The target is a DUF306 domain-containing protein from Pseudomonadaceae.

Target sequence: MARGKTSSRCARLALVALALTLTACTSTSPPPRELAGRYELVGVVEMGSQLLLHEQGTFEAVLYYGSLDIQGRGRWAMVDGQIELSERGLRAFFDGMRLVPSGNCLLVDMDTSTGCYRRR

Starting nanobody, numbered sequentially along its chain: QLQLQESGPGLVKPSETLSLTCTVSGGSVSSSNAINGWIRQPPGKGLEWIGHIYSDGVTEYNPSLENRVTISVDTSKNQFSLKLSSVTAADTAVYYCARLEARNGFLIHRGQGTLVTVSS

Predicted structure:
Amino acid sequence: MARGKTSSRCARLALVALALTLTACTSTSPPPRELAGRYELVGVVEMGSQLLLHEQGTFEAVLYYGSLDIQGRGRWAMVDGQIELSERGLRAFFDGMRLVPSGNCLLVDMDTSTGCYRRR
Amino acid sequence: QLQLQESGPGLVKPSETLSLTCTVSGGSVSSSNAINGWIRQPPGKGLEWIGHIYSDGVTEYNPSLENRVTISVDTSKNQFSLKLSSVTAADTAVYYCARLEARNGFLIHRGQGTLVTVSS
């Protein structure tokens, strides 16, 4: 009976589950409160950074490189198990950054190394 | 892979204008997730950020230099440039063009550097 139906709930749920799995695999969920807080980039020569993740899904960030000071603000969310930062506008330096929660760190790719935003 | 190369005279007379160009290859000079700029290292001193330019043409300069510095972009040549007016011996340094990108993580690109000597 359920096996003989092409429009059966299981077959449709499988296609919808595949689409929902793709949607659920994108994992654009509310930001988890446990990840909110203040973070400082550690162990990186010549570069510093502070990141503030607010529980309501906003962020503030600054990057220091020598005497350079780059500031940004926007929203954060979980995407595929990673934190994704988003900013609007033409000067959206931090837009699209991904951070990987791992132990005491939010890991950030530094091209040839991995940086750590450590909770303060 | 993106590369940066400085060009310009290595010797500049006092009171004249230092002029350098950075050619970007392997990518576009303009990107909302990137800033292009100039740093220098005077002999025996640390790195000093001179200034940078966003993809929308807005510039930010080191306050100690801002009255003498201009950074501009030529998208048709995929280049950005530095002009530093009214130079003195204190402006003798190795000059680097640099680009910071925040795309998934941080990428720092820096040219090989060019020594500019201010001397009579």

All structures and binding effects described here are computed, not measured.

## Variant 1

Binder Asn33 (CDR1), which hydrogen-bonds to the backbone of target Ala92 and Asp95, becomes Asp, while Leu100 (CDR3), against target Tyr65 and Phe93, becomes Val. The resulting complex is likely looser than with the starting baseline. No reliable binding geometry emerges, so contacts cannot explain the decline.

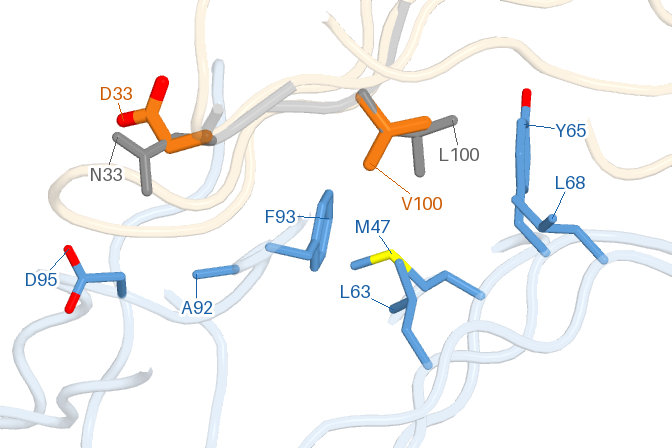
Asn33 to Asp and Leu100 to Val near target Tyr65, Phe93 and Asp95, with old side chains gray, new ones orange and target residues blue. The close-ups each come from a single predicted structure, whose polar contacts are dashed; some don't hold up in repeat predictions, and the text doesn't count them.

## Variant 2

In CDR3, Ala102 to Met alters a contact with target Phe93 and Met97, and Asn104 to Gln changes a backbone partner of target Arg98. Put simply, the binder is predicted to stick about as before. The contacts persist and Gln104 also rests on Arg98; a hydrogen bond between backbones plausibly tolerates different side chains.

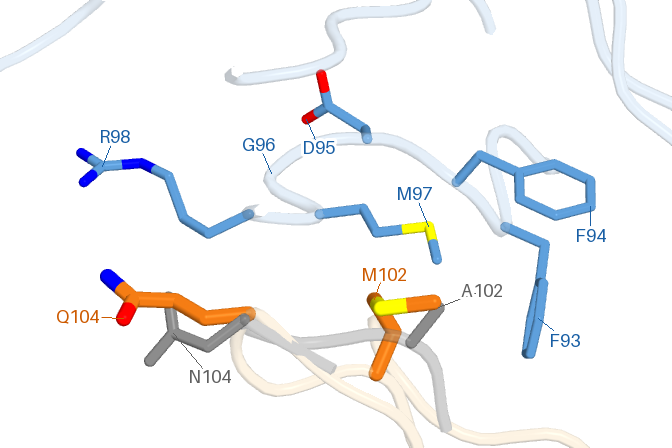
Ala102 to Met and Asn104 to Gln near target Phe93, Met97 and Arg98.

## Variant 3

Binder Leu107, lying against target Asp111, becomes Arg. Carrying this mutation, the nanobody is probably a stronger binder than the baseline, and replaces it. Arg107 forms salt bridges with target Asp109 and Asp111, suggesting that this acidic patch suits a positive charge better than a hydrocarbon.

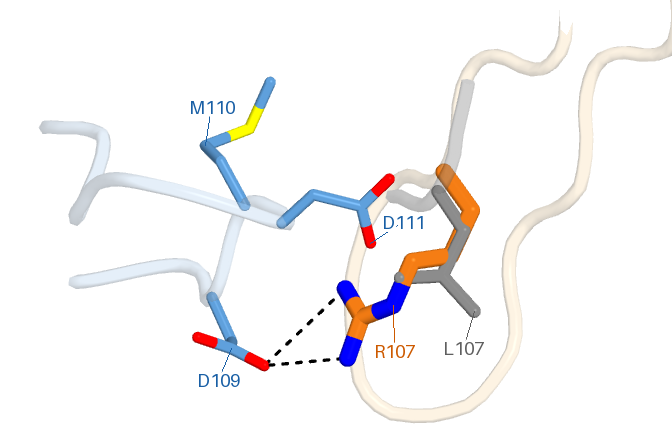
Leu107 to Arg beside target Asp109 and Asp111.

## Variant 4

Leu100 to Ile and Ala102 to Phe change binder residues that share target Phe93 and touch Tyr65 and Met97, respectively. The pair is likely very detrimental to binding. Ile100 loses Phe93, Phe102 loses Met97, and CDR1 releases target Ala92. The new shapes may fit poorly around Phe93.

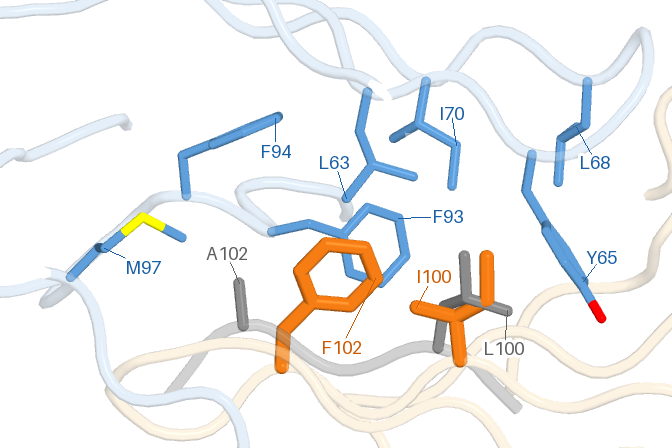
Leu100 to Ile and Ala102 to Phe near target Tyr65, Phe93 and Met97.

## Variant 5

Binder Ala102, against target Phe93 and Met97, becomes Leu, and Arg107, paired with target Asp109 and Asp111, becomes Asp. The complex is likely far looser than with the baseline. The binder cannot be placed reliably, although repulsion between aspartates is a plausible contributor.

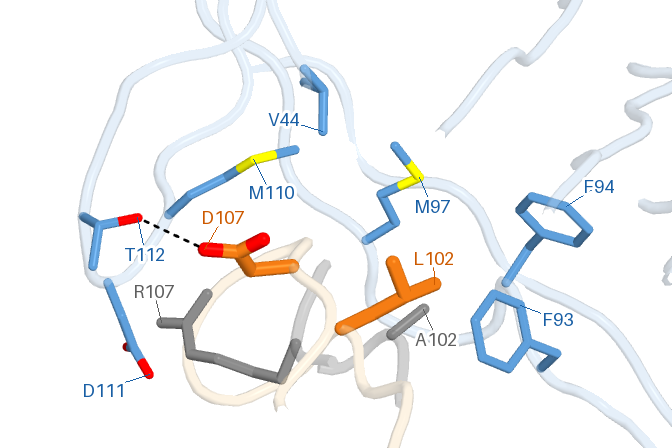
Ala102 to Leu and Arg107 to Asp near target Phe93, Met97 and Asp111.

## Variant 6

Binder Ile35, touching target Leu68 and Ile70, becomes Phe, and Ile108, touching target Met47 and Tyr65, becomes Trp. The binder is expected to stick less tightly. Both rings retain those partners and Phe35 reaches target Phe93, but binder Asn33 loses its hydrogen bonds and Leu100 leaves Tyr65. The added bulk may displace neighbors.

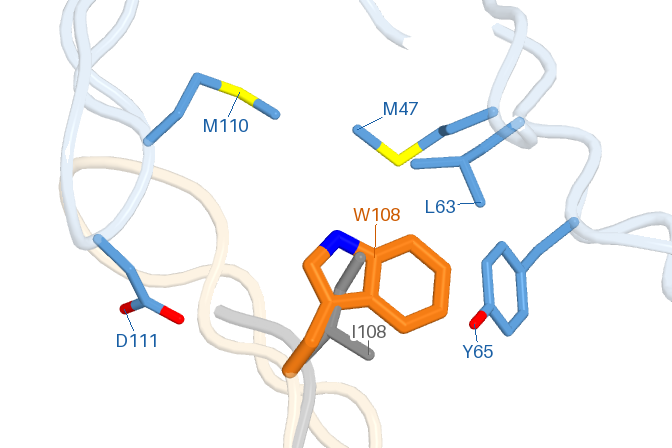
Ile108 to Trp beside target Met47 and Tyr65.

## Variant 7

Binder Ser55 (CDR2), hydrogen-bonded to the backbone of target Leu90, becomes Asp, and Ala102, on target Phe93 and Met97, becomes Leu. With these mutations, the nanobody is probably a weaker binder. Leu102 adds target Phe94, but Asp55 finds no lasting partner and binder Ser32 disengages, losses that may outweigh the extra packing.

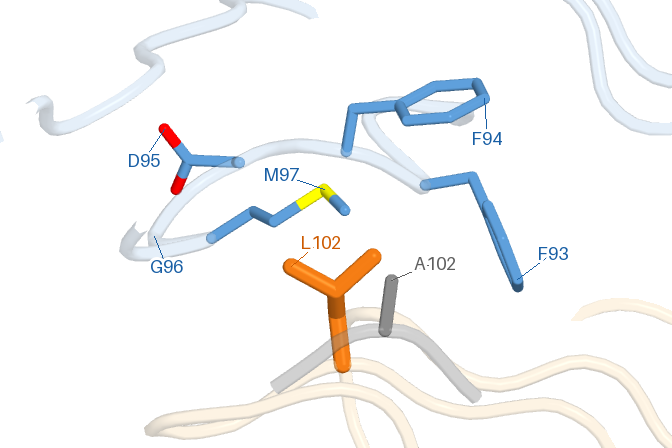
Ala102 to Leu beside target Phe93, Phe94 and Met97.

## Variant 8

Arg107 to Asp alone reverses the binder charge facing target Asp109 and Asp111. It is likely detrimental to binding. The salt bridges vanish and Asp107 sits near Asp111, presumably repelling it. The steeper decline of variant 5 suggests that Leu102 adds a cost in this background.

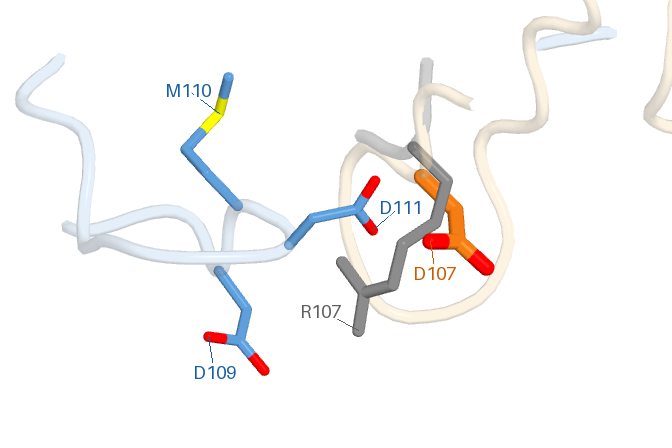
Arg107 to Asp beside target Asp109 and Asp111.

## Variant 9

Binder Asp56, which touches target Leu90 and forms a salt bridge with Arg91, becomes Gln. Binder Phe106, in a target pocket that includes Met47, Leu63, Phe94 and Tyr117, becomes Tyr. The complex is likely tighter, and both mutations enter the baseline.

Tyr106 preserves the packing and adds a hydrogen bond to Tyr117. Gln56 keeps Leu90, while binder Glu60 takes over the bridge to Arg91. The new hydroxyl may explain the gain, but neither mutation is tested alone.

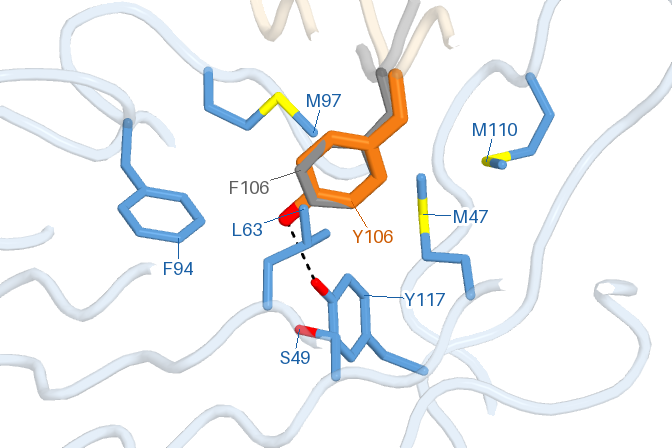
Phe106 to Tyr among target Met47, Leu63, Phe94 and Tyr117.

## Variant 10

Binder Tyr54, resting on target Arg91, becomes Val, and Leu100, on target Tyr65 and Phe93, becomes Arg. Put simply, the binder is predicted to stick far less tightly. No dependable structure results, but burying a charge among hydrophobic residues would probably be costly.

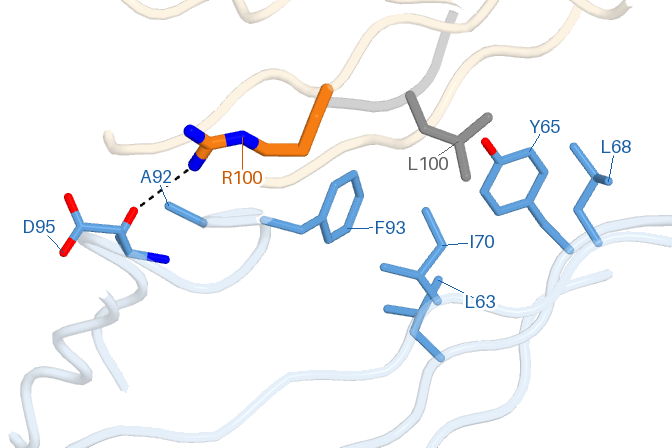
Leu100 to Arg near target Tyr65 and Phe93.

## Variant 11

Binder Tyr54, against target Arg91, becomes Asn, and Ile108, against target Met47 and Tyr65, becomes Leu. The nanobody probably binds about as well as the baseline, which stands. Asn54 hydrogen-bonds to the backbone of target Leu90 while Leu108 loses Met47, so gains and losses may cancel.

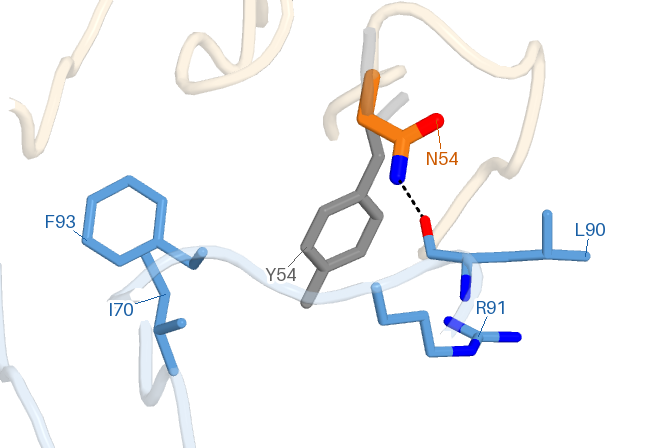
Tyr54 to Asn beside target Leu90 and Arg91.

## Variant 12

Binder Ala102, now touching only target Phe93, becomes Val, and Asn104, now just grazing target Asp109, becomes Arg. The pair is likely beneficial for binding and joins the baseline.

Val102 reaches target Met97 as well as Phe93. Arg104 lies along target Arg98 and restores the backbone hydrogen bond to it. Together these gains apparently outweigh the nearby like charges and the lost bridge between binder Arg107 and target Asp111.

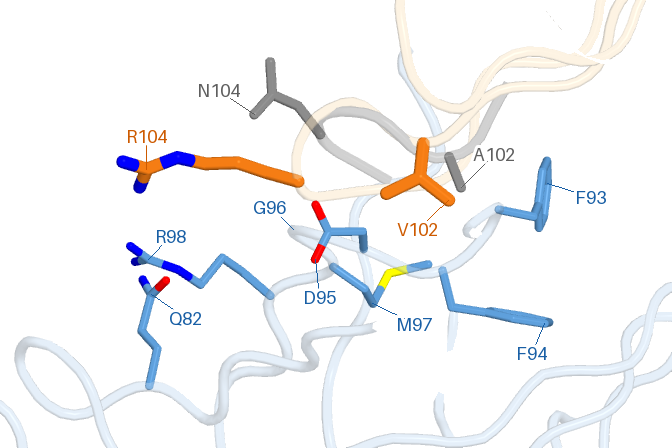
Ala102 to Val and Asn104 to Arg near target Phe93, Met97 and Arg98.

## Variant 13

Binder Tyr54, on target Arg91, becomes Arg, and Leu100, on target Tyr65 and Phe93, becomes Tyr. The complex is likely much looser than with the baseline. Arg54 brings positive charge close to Arg91, and Tyr100 trades Tyr65 for target Leu68 and Ile70. Repulsion and crowding could both contribute.

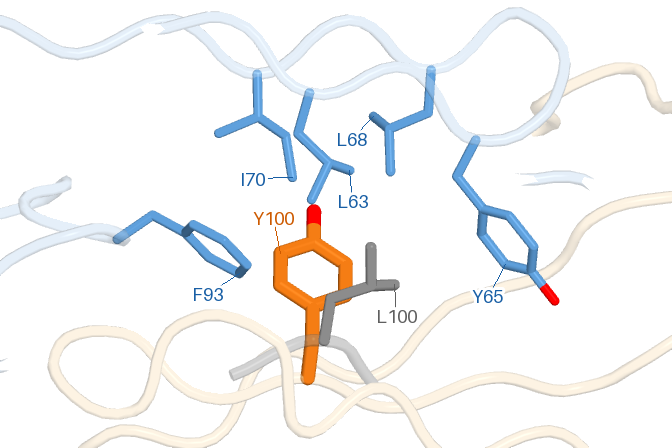
Leu100 to Tyr among target Tyr65, Leu68, Ile70 and Phe93.

## Variant 14

Binder Val102, against target Phe93 and Met97, becomes Phe, and Tyr106, hydrogen-bonded to target Tyr117, reverts to Phe. The binder is expected to hold on far less tightly. Phe102 exchanges Met97 for target Ile70, while Phe106 loses that hydrogen bond and its packing with target Met47, Phe93 and Phe94. Since Phe106 filled this pocket earlier, the ring at 102 may be unseating the loop.

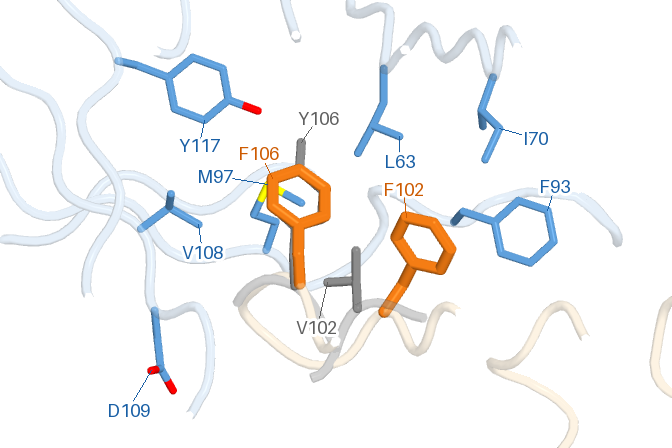
Val102 to Phe and Tyr106 to Phe near target Ile70, Phe93 and Tyr117.

## Variant 15

Binder Tyr54, lying against target Arg91, becomes Leu. Carrying this mutation, the nanobody is probably a weaker binder than the baseline. Leu54 only skims target Leu90 and Arg91, and binder Val58 loses both, suggesting that tyrosine helps hold CDR2 against this loop.

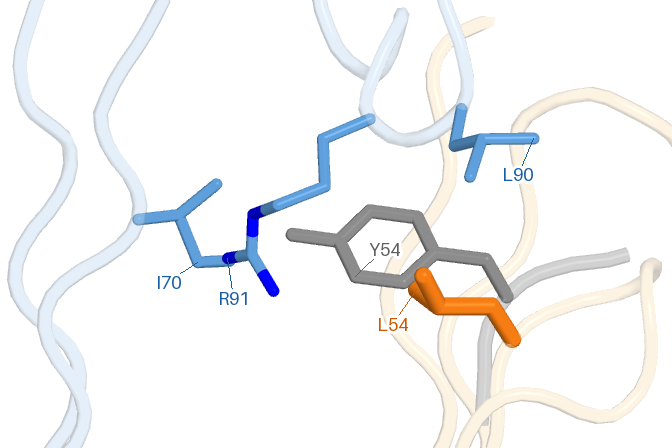
Tyr54 to Leu beside target Leu90 and Arg91.

## Variant 16

Binder Val102, on target Phe93 and Met97, becomes Phe, and Arg107, bridging to target Asp109 and touching Asp111, becomes Tyr. The pair is likely highly detrimental to binding. Phe102 again swaps Met97 for target Ile70, and Tyr107 keeps Asp111 but cannot form a salt bridge. Poor fit and lost attraction probably combine.

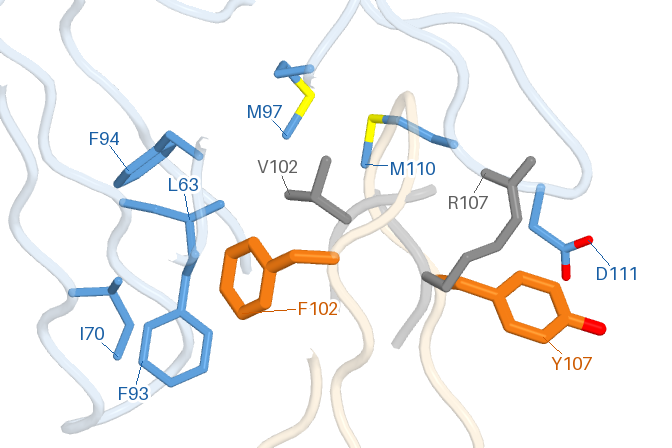
Val102 to Phe and Arg107 to Tyr near target Ile70, Phe93 and Asp111.

## Variant 17

Binder Leu100, against target Tyr65 and Phe93, becomes His. The complex is likely far looser than with the baseline. His100 keeps the same partners, so the contacts offer no explanation; a polar ring may be costly to bury here.

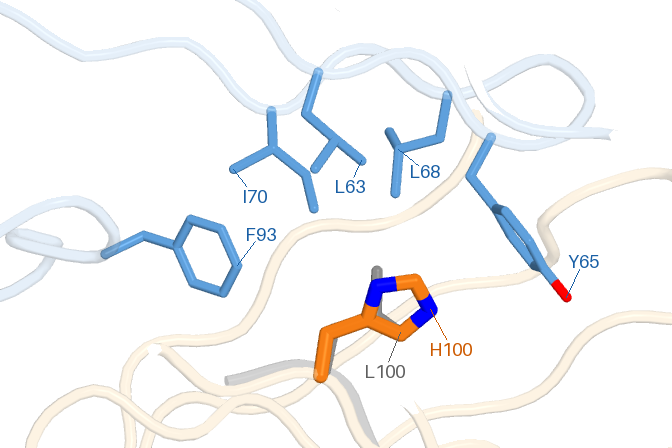
Leu100 to His beside target Tyr65 and Phe93.

## Variant 18

Leu100 to Asp changes the same binder contact with target Tyr65 and Phe93. Put simply, the binder is predicted to stick much less tightly. Its placement is uncertain, but removing water from a carboxylate in this hydrophobic site is presumably unfavorable.

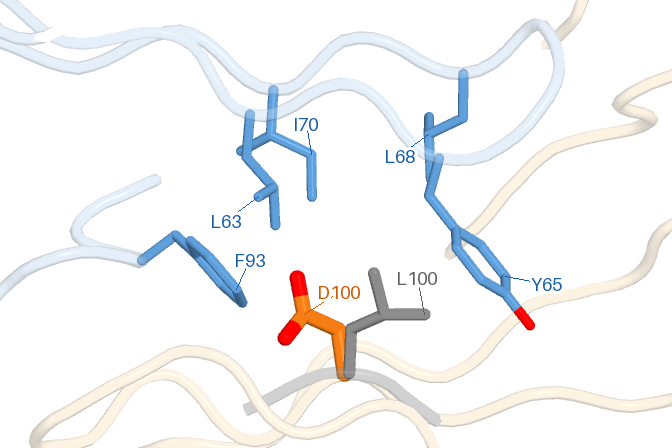
Leu100 to Asp, laid onto the earlier design's pose, near target Tyr65 and Phe93.

## What the target favors

The best design overall is variant 12, predicted to bind far better than the start, with a confidently modelled interface. It carries Asp56 to Gln, Ala102 to Val, Asn104 to Arg, Phe106 to Tyr and Leu107 to Arg.

Final sequence: QLQLQESGPGLVKPSETLSLTCTVSGGSVSSSNAINGWIRQPPGKGLEWIGHIYSQGVTEYNPSLENRVTISVDTSKNQFSLKLSSVTAADTAVYYCARLEVRRGYRIHRGQGTLVTVSS

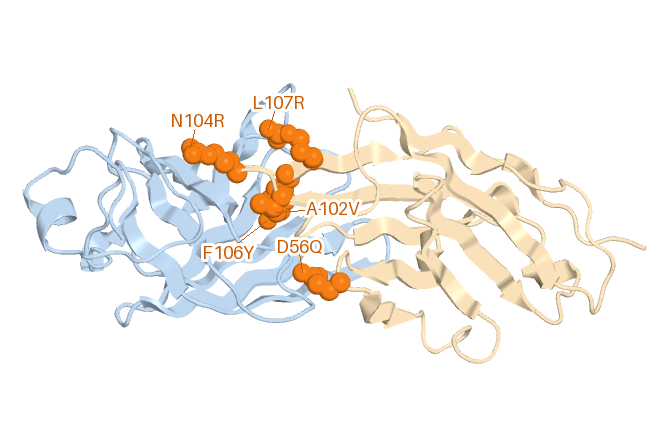
The final complex, with the target pale blue, the binder pale orange and side chains that differ from the start as orange spheres.

The predictions favor an interface carried by the binder's CDR3: Tyr106 filling the hydrophobic pocket and hydrogen-bonding to target Tyr117, positive Arg107 facing the acidic patch, and aliphatic Leu100 and compact Val102 around target Phe93. Among the retained mutations, only Arg107 is supported in isolation; Tyr106 arrives with Gln56, and Val102 with Arg104. Binder Asn33, Ile35, Trp49 and Ile108 provide supporting contacts, while CDR2 holds target Leu90 and Arg91, with Tyr or possibly Asn at binder position 54.

On the binder, the predictions disfavor an acid at 107, Leu at 54, and polar or charged residues at 100. Every variant that replaces Leu100, puts Phe at 102 or enlarges 35 and 108 together also fares worse, suggesting that this hydrophobic surface rewards a matching shape over added bulk.